The surface that this nanobody covers on shikimate kinase from Bacillales is made of several helices and the loops between them. It includes hydrophobic side chains, a glycine-rich loop, and both acidic and basic residues.

Target sequence: MANIFFIGFMGTGKSTVGRALTERIGWKFIDTDQEIVRREKRSIPEIFASQGEAYYRELESQVIADVARNDNQVVTTGGGAVLRRENLCHMRKNGFIISLHATPEAIIERVRNQSDRPLLQQGELTEQVHRLLRERAGLYDQADLIIDTTTLTVREIVEQILRAPNVPLR

Starting nanobody: EVQLQASGGGLVQPGGSLRLSCAASGISVSLLEISWYRQAPGKQREVVATITSDGRTNYQDSVEGRFTISRDMAKNTVYLQMNSLKPEDTAVYFCNALMLLDKIYNYWGQGTQVTVSS

A model of the two together, with the target as the first chain:
Amino acid sequence: MANIFFIGFMGTGKSTVGRALTERIGWKFIDTDQEIVRREKRSIPEIFASQGEAYYRELESQVIADVARNDNQVVTTGGGAVLRRENLCHMRKNGFIISLHATPEAIIERVRNQSDRPLLQQGELTEQVHRLLRERAGLYDQADLIIDTTTLTVREIVEQILRAPNVPLR
Amino acid sequence: EVQLQASGGGLVQPGGSLRLSCAASGISVSLLEISWYRQAPGKQREVVATITSDGRTNYQDSVEGRFTISRDMAKNTVYLQMNSLKPEDTAVYFCNALMLLDKIYNYWGQGTQVTVSS
């Protein structure tokens, strides 16, 4: 009868935590960007390049709406899913929203490590991350549970979720 | 699919010039931040020059004034013009493309060898 949706900026641990939670509760794991790619048979950058952000955001909203019709899913969403109010409305109708936060410094370090890219001389990635975080200020607070992942292990985060009131565990 | 093809390396004498090319397919270079990196044997890969999606350029101190990064939108290609080459510029040169959306998308081309020796 319910789902768990993860929202949060890039580098906050949504996928890692979502997979670990899925393993603990035995639900199905869905990543909305992977579902977009499966449907479109194109990568997210290719979709942006050929048809622009507005088209991608429409696909994202369609996937979220479709996924929200099912039950017993752990769903990870893209960092920009919170930009459209309708996405949050669909998640709330049949789910519990968990927002993962981290400090900008932690986000930048995690993103840097994932890119397999030597440090940029002028910190341009750092400036872009800060810009996006400023533009999206407050949007990741729209959740039933907020967890700062900066200093917590994946196990600690999952335990906090499992103890939280109103989490739909069955 | 996004792909990058680097070319233009070779053997030159000190003081010589080369132009490296990074041809992109699957996406316009106008949407990418493109950087040239180099890696000498036994050393870490280091950034040499960057051109942002809006055309701003940045250079490592040791190459500024000698190297110029530029792009040709019609050929969907980014160039590194390398002048006044020195033996310490000897390395494998790689191009990298970055696109920042809701997360980082990052692509590497194959390397092209630049050798500066007398």

Residues are numbered sequentially along each chain, without an antibody numbering scheme. All structures and binding outcomes here are computed, and none comes from an experiment.

The binder's CDR3 reaches from the target's Pro45 and Phe48 across to Met10, Val111 and Leu125, with CDR1 beside the target's Ala49 and CDR2 beside its Glu124. Each variant makes replacements in the incumbent, the best binder so far, and is compared with it.

## Variant 1: positions 100 and 103

L100I with K103S is predicted to improve binding, and this variant becomes the incumbent. In CDR3, Leu100 lay against the target's Met10, Gln128 and Leu132. Ile100 keeps Gln128 but otherwise turns to Glu124 and Leu125, while the binder's Ile104 picks up Met10. Position 103 only grazes Met10 as either residue. The branched isoleucine may fit this partly hydrophobic patch better, although the two effects cannot be separated.

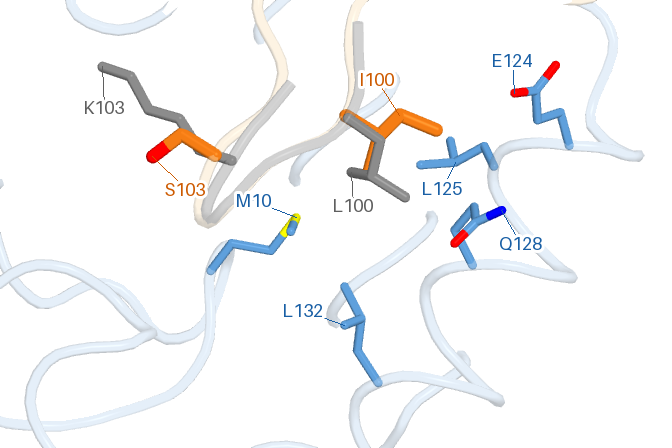
L100I and K103S near the target's Met10, Glu124, Leu125, Gln128 and Leu132, with old side chains gray, new ones orange and target residues blue. Dashes in these pictures mark polar contacts in a single prediction; the discussion ignores those that don't recur across predictions.

## Variant 2: positions 28 and 104

S28A and I104L leave predicted binding about the same, so neither is kept. Position 28, in CDR1, makes no lasting contact before or after. Leu104 retains the target's Val111 and Leu125 and trades Met10 for Ser115, which suggests that either aliphatic isomer can fill this space.

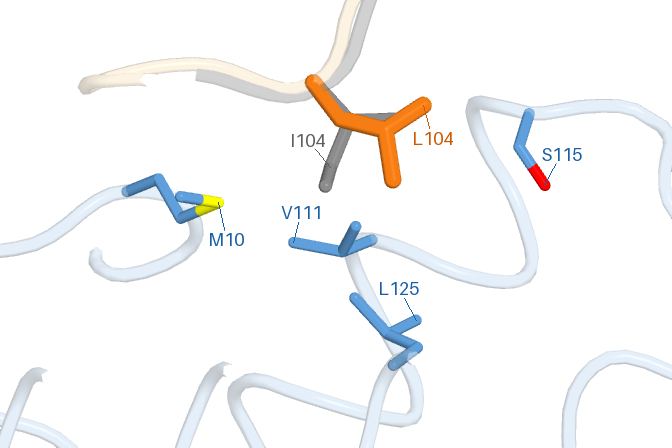
I104L beside the target's Met10, Val111, Ser115 and Leu125.

## Variant 3: positions 33 and 96

Together, E33M and N96D are predicted to impair binding, and the incumbent stays. In CDR1, methionine preserves the contact with the target's Glu124 and removes a pairing of negative charges, which might seem helpful. In CDR3, Asp96 loses the faint contact Asn96 had with the target's Arg117, and elsewhere the binder's Ile27 leaves the target's Pro45. These small changes do not clearly explain the result.

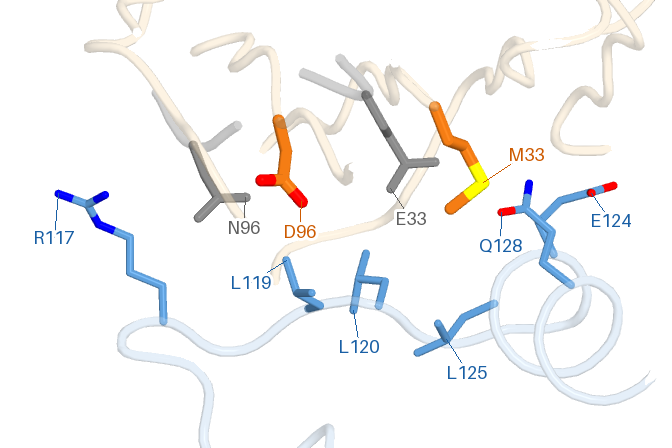
E33M and N96D with the target's Arg117, Glu124 and neighbouring residues.

## Variant 4: positions 50, 52, 102 and 103

The combination T50G, T52S, D102Y and S103A is predicted to impair binding severely and is dropped. The complex can no longer be modelled reliably, so only the old contacts are informative. The binder's Thr50, Thr52 and Ser103 touched little or nothing. Asp102, however, formed salt bridges with the target's Arg57 and Arg136 and a hydrogen bond to the backbone of Gly80. Putting a bulky, neutral ring in that basic site is the likeliest cause.

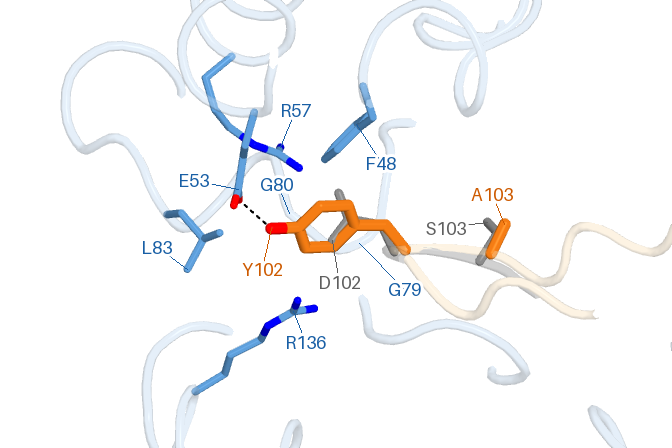
D102Y and S103A, with target residues including Arg57, Gly79, Gly80 and Arg136.

## Variant 5: positions 26, 56, 105 and 106

G26F, R56H, Y105P and N106R are predicted to impair binding greatly, and none is retained. The binder's placement becomes uncertain. Previously Gly26 brushed the target's Glu46, Arg56 formed a salt bridge with its Glu127, Tyr105 covered its Ile44 and Pro45, and Asn106 met its Ser115. Histidine probably weakens the salt bridge, while proline removes an aromatic surface and constrains CDR3. Any of the replacements could contribute.

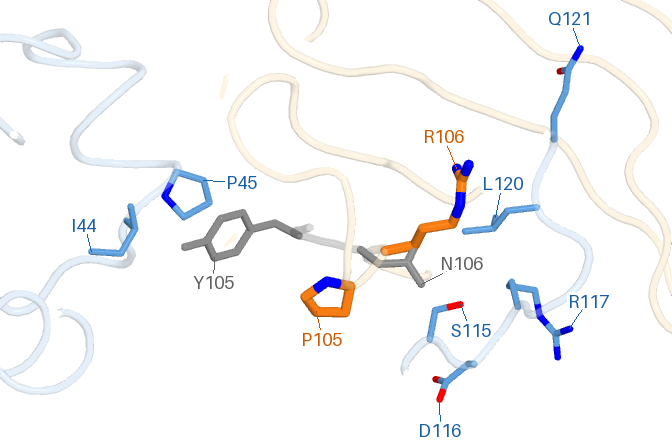
Y105P and N106R, laid onto the earlier design's pose, near the target's Ile44, Pro45, Ser115 and Arg117.

## Variant 6: positions 96 and 98

Predicted binding is essentially unchanged by N96Q with L98I, and the incumbent holds. Asn96 only skimmed the target's Arg117, whereas the longer Gln96 hydrogen bonds to it and to the backbone of Ser115. Ile98 also rests against Arg117, where Leu98 had no consistent partner. Extra contacts need not bring a net gain, perhaps because polar groups must give up water to form them.

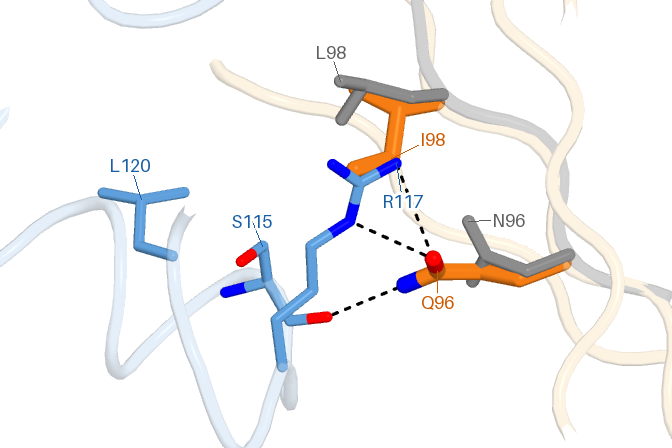
N96Q and L98I next to the target's Ser115, Arg117 and Leu120.

## Variant 7: positions 26, 27, 53 and 105

With G26S, I27A, S53A and Y105I, the prediction is impaired binding, and the variant is discarded. Ser26 brushes the target's Ser50 instead of Glu46, Ala27 keeps Ala49 but loses Pro45, and Ala53 gives up a light touch on Glu124. Ile105 holds the target's Pro45 but swaps Ile44 for Phe48.

The whole binder settles differently. Its Ser28 gains a backbone hydrogen bond to the target's Ala49, and its Leu101 reaches Glu53. Meanwhile its Met99 leaves the target's Pro45, and its Ile104 leaves Met10 and Leu125. Smaller side chains around Pro45 may have loosened the hydrophobic fit.

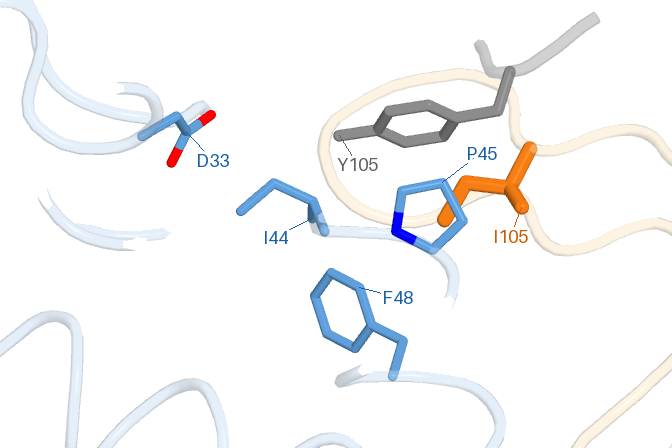
Y105I against the target's Asp33, Ile44, Pro45 and Phe48.

## Variant 8: positions 100 and 103

I100T plus S103G is predicted to impair binding sharply, so the incumbent remains. No dependable complex emerges. Ile100 had nestled among the target's Glu124, Leu125 and Gln128, and threonine keeps its branching but is smaller and more polar. Ser103 hardly met the target, yet glycine could make CDR3 more flexible. Lost hydrophobic surface and a looser loop are both plausible causes.

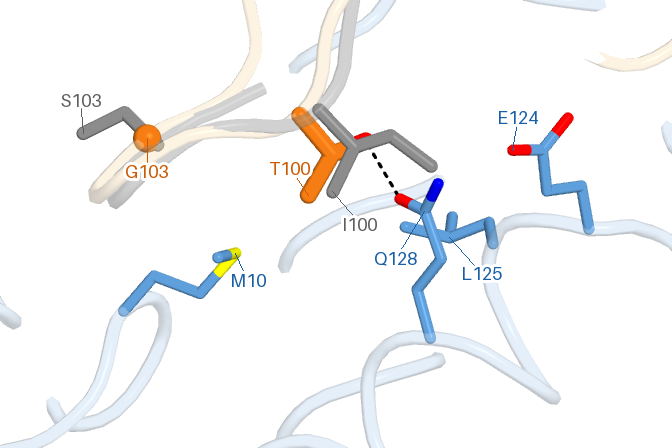
I100T and S103G near the target's Met10, Glu124, Leu125 and Gln128.

## Variant 9: positions 32, 96, 98 and 104

L32T, N96Q, L98I and I104L are predicted to improve binding, and all pass into the new incumbent. Gln96 hydrogen bonds to the backbone of the target's Ser115, and the previously idle position 98 now meets Ser115 and Arg117. Leu104 keeps the target's Val111 and Leu125 and exchanges Met10 for Gln114 and Ser115. The binder's Ile100 takes over Met10, and its Asn106 bonds to the backbone of Gln114. Its Val2 gains the target's Glu46, while Ile27 and Leu31 release Ala49.

The CDR3 replacements all appeared earlier in neutral variants. They may cooperate around the target's Ser115, or Thr32, which like Leu32 has no stable target contact, may reshape the binder indirectly.

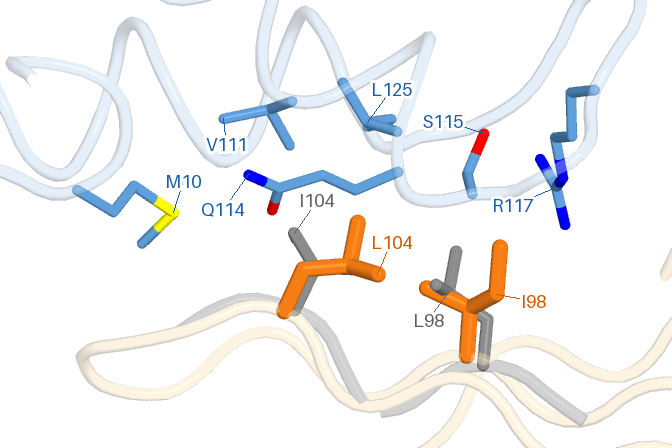
I104L and L98I with the target's Met10, Val111, Gln114, Ser115, Arg117 and Leu125.

## Variant 10: positions 28 and 96

S28K and Q96R are predicted to impair binding and are not carried forward. Lys28 makes fuller contact with the target's Ala49 than serine did. Arg96, though, loses the backbone hydrogen bond to the target's Ser115 and merely skirts the stretch from there to Pro118. The binder's Ile98, Ile100 and Leu104 also lose contacts. A long, positive side chain beside the target's Arg117 may unsettle CDR3.

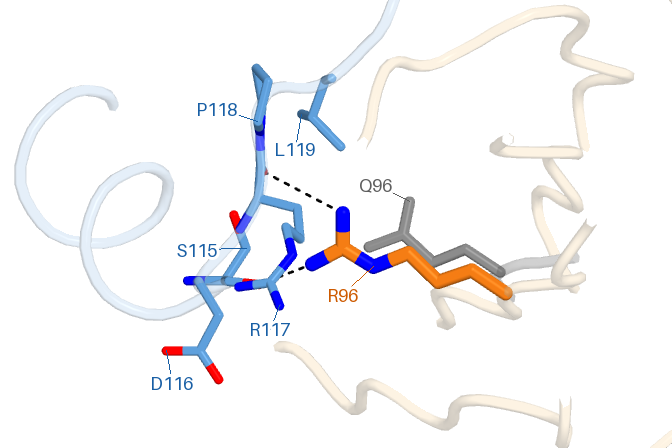
Q96R along the target's Ser115, Asp116, Arg117, Pro118 and Leu119.

## Variant 11: positions 52, 58, 100 and 104

For T52D, N58L, I100Q and L104P, the prediction is heavily impaired binding, and the set is rejected. The modelled arrangement is too uncertain to read. Asn58 had no regular partner, but Thr52 lay against the target's Glu124, which aspartate could repel. Ile100 and Leu104 together covered the target's Met10, Val111 and Leu125. Polar glutamine and backbone-restricting proline probably suit that patch poorly.

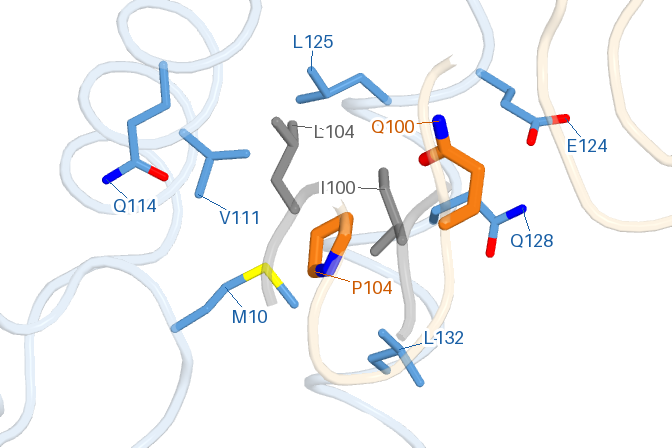
I100Q and L104P, laid onto the earlier design's pose, with target residues including Met10, Val111 and Leu125.

## Variant 12: positions 28 and 101

The pair S28A and L101I is predicted to improve binding and gives a new incumbent. Ala28 sits against the target's Ala49, which Ser28 only grazed. Position 101 contacts the target's Phe48 as either isomer, and the binder's Val2 loses the target's Glu46. A closer methyl-to-methyl fit or a better shape against the aromatic ring could be responsible, although S28A brought no gain in variant 2.

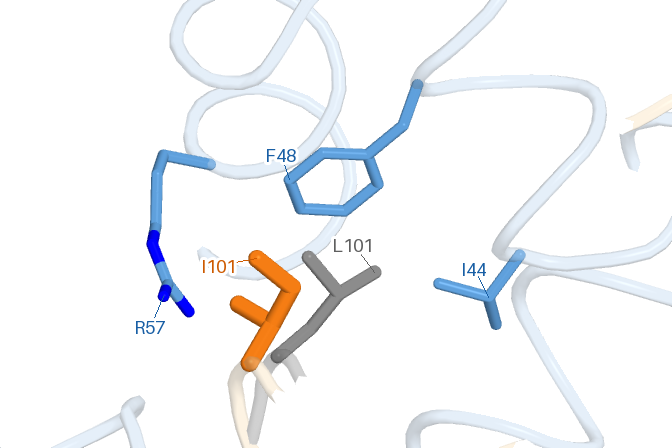
L101I beside the target's Ile44, Phe48 and Arg57.

## Variant 13: positions 27 and 33

I27Y with E33W is predicted to impair binding markedly, leaving the incumbent in place. Tyr27 only brushes the target's Pro45, against which isoleucine fitted closely. In this incumbent, Glu33 forms a salt bridge with the target's Arg117, and tryptophan abandons it to lie on Glu124 and Leu125. The binder's Ser35 loses its hydrogen bond to Arg117 too, and its Ala28 and Leu104 part from the target's Ala49 and Gln114, respectively. Both rings may be too bulky.

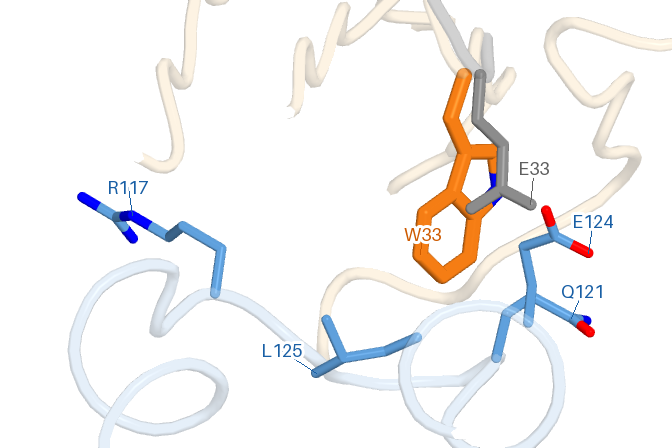
E33W near the target's Arg117, Gln121, Glu124 and Leu125.

## Variant 14: positions 28 and 53

A28T and S53Q together are predicted to impair binding, and neither is adopted. Thr28 makes weaker contact with the target's Ala49. In CDR2, Ser53 hydrogen bonded to the target's Glu124 through both backbone and side chain, whereas Gln53 holds nothing consistently. The binder's Glu33 gains a hydrogen bond to the target's Gln128, apparently too little to compensate.

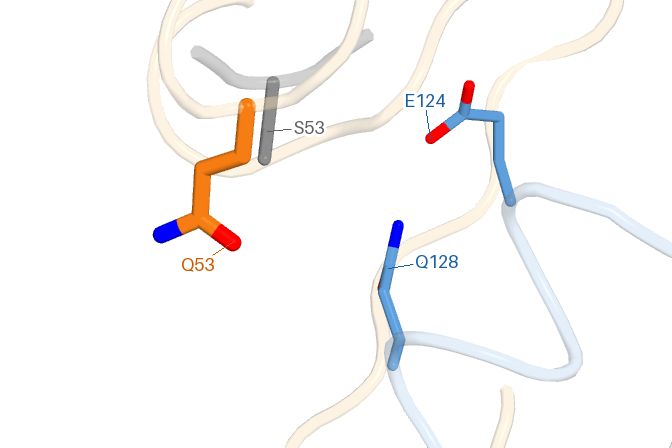
S53Q with the target's Glu124 and Gln128.

## Variant 15: positions 28 and 33

Combining A28M with E33W is predicted to impair binding, so the incumbent is retained. Met28 preserves the contact with the target's Ala49. Trp33 again forfeits the salt bridge to the target's Arg117, this time lying on Glu124 and Gln128, and the binder's Ile98, Ile100 and Leu104 shed contacts. Recurring losses cast suspicion on the tryptophan, and the larger drop in variant 13 suggests that I27Y costs more than A28M.

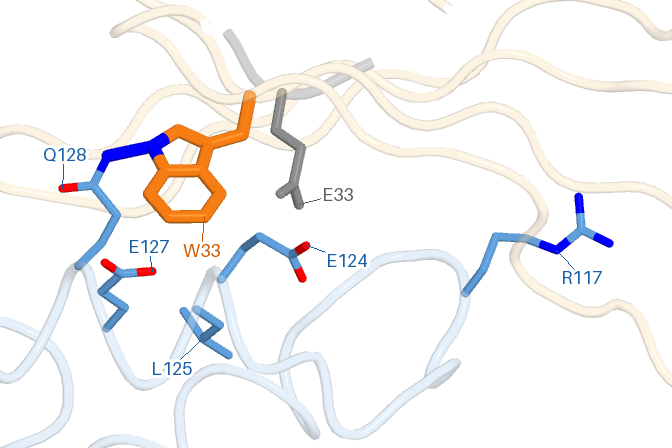
E33W among the target's Arg117, Glu124, Leu125, Glu127 and Gln128.

## Variant 16: positions 26, 33, 102 and 106

G26A, E33Y, D102H and N106H are predicted to impair binding drastically and are set aside. No trustworthy placement is found. Gly26 had shared a backbone hydrogen bond with the target's Glu46, and Asn106 had bonded to its Gln114, Ser115 and Asp116. Glu33 and Asp102 paired with target arginines, and neither tyrosine nor histidine supplies their negative charge. Losing those salt bridges probably matters, though no single cause is isolated.

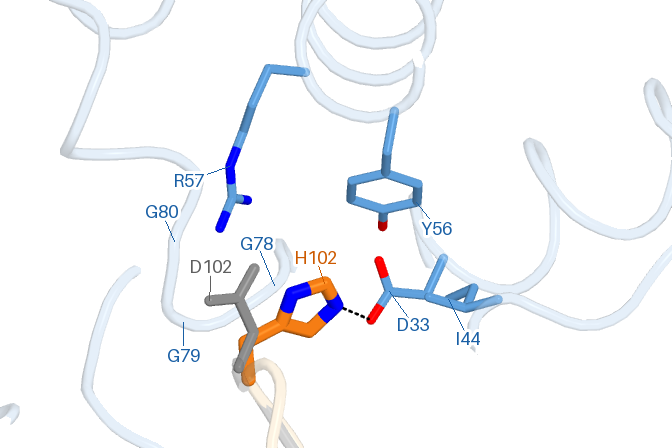
D102H with target residues including Arg57, Gly78, Gly79 and Gly80.

## What the target asks of a binder

The best design overall is variant 12, which carries S28A, L32T, N96Q, L98I, L100I, L101I, K103S and I104L. It is predicted to bind far better than the starting nanobody, with a confidently modelled interface.

Final nanobody: EVQLQASGGGLVQPGGSLRLSCAASGIAVSLTEISWYRQAPGKQREVVATITSDGRTNYQDSVEGRFTISRDMAKNTVYLQMNSLKPEDTAVYFCQAIMIIDSLYNYWGQGTQVTVSS

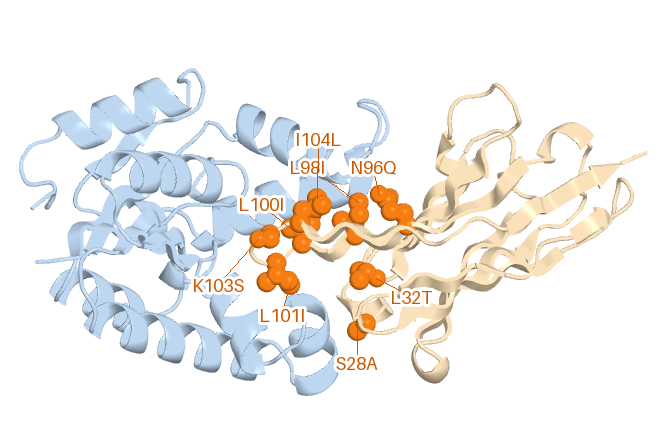
The final complex, with the target pale blue, the binder pale orange and side chains that differ from the start shown as orange spheres.

The predictions favor acidic side chains facing the target's arginines: Asp102 for Arg57 and Arg136, and Glu33 for Arg117. Every variant that replaced either fared worse, although always alongside other replacements.

They also favor hydrophobic cover on both sides of CDR3. The binder's Ile100 and Leu104 occupy the target's Met10, Val111 and Leu125 patch, while its Ile27, Met99, Ile101 and Tyr105 cover the region of Ile44, Pro45 and Phe48. Around these, the binder's Gln96 and Asn106 hydrogen bond to the backbone near the target's Ser115, with Ile98 alongside. Its small Ala28 meets the target's Ala49, and its Ser53 and Arg56 engage the target's Glu124 and Glu127.

On this evidence, avoid large rings at binder positions 27, 33 and 102, charge at 96, polar residues at 100, and proline or glycine in the stretch from 103 to 105. The predicted gains come from modest replacements, mostly between aliphatic isomers or to smaller side chains, that leave the main charged and hydrophobic contacts in place.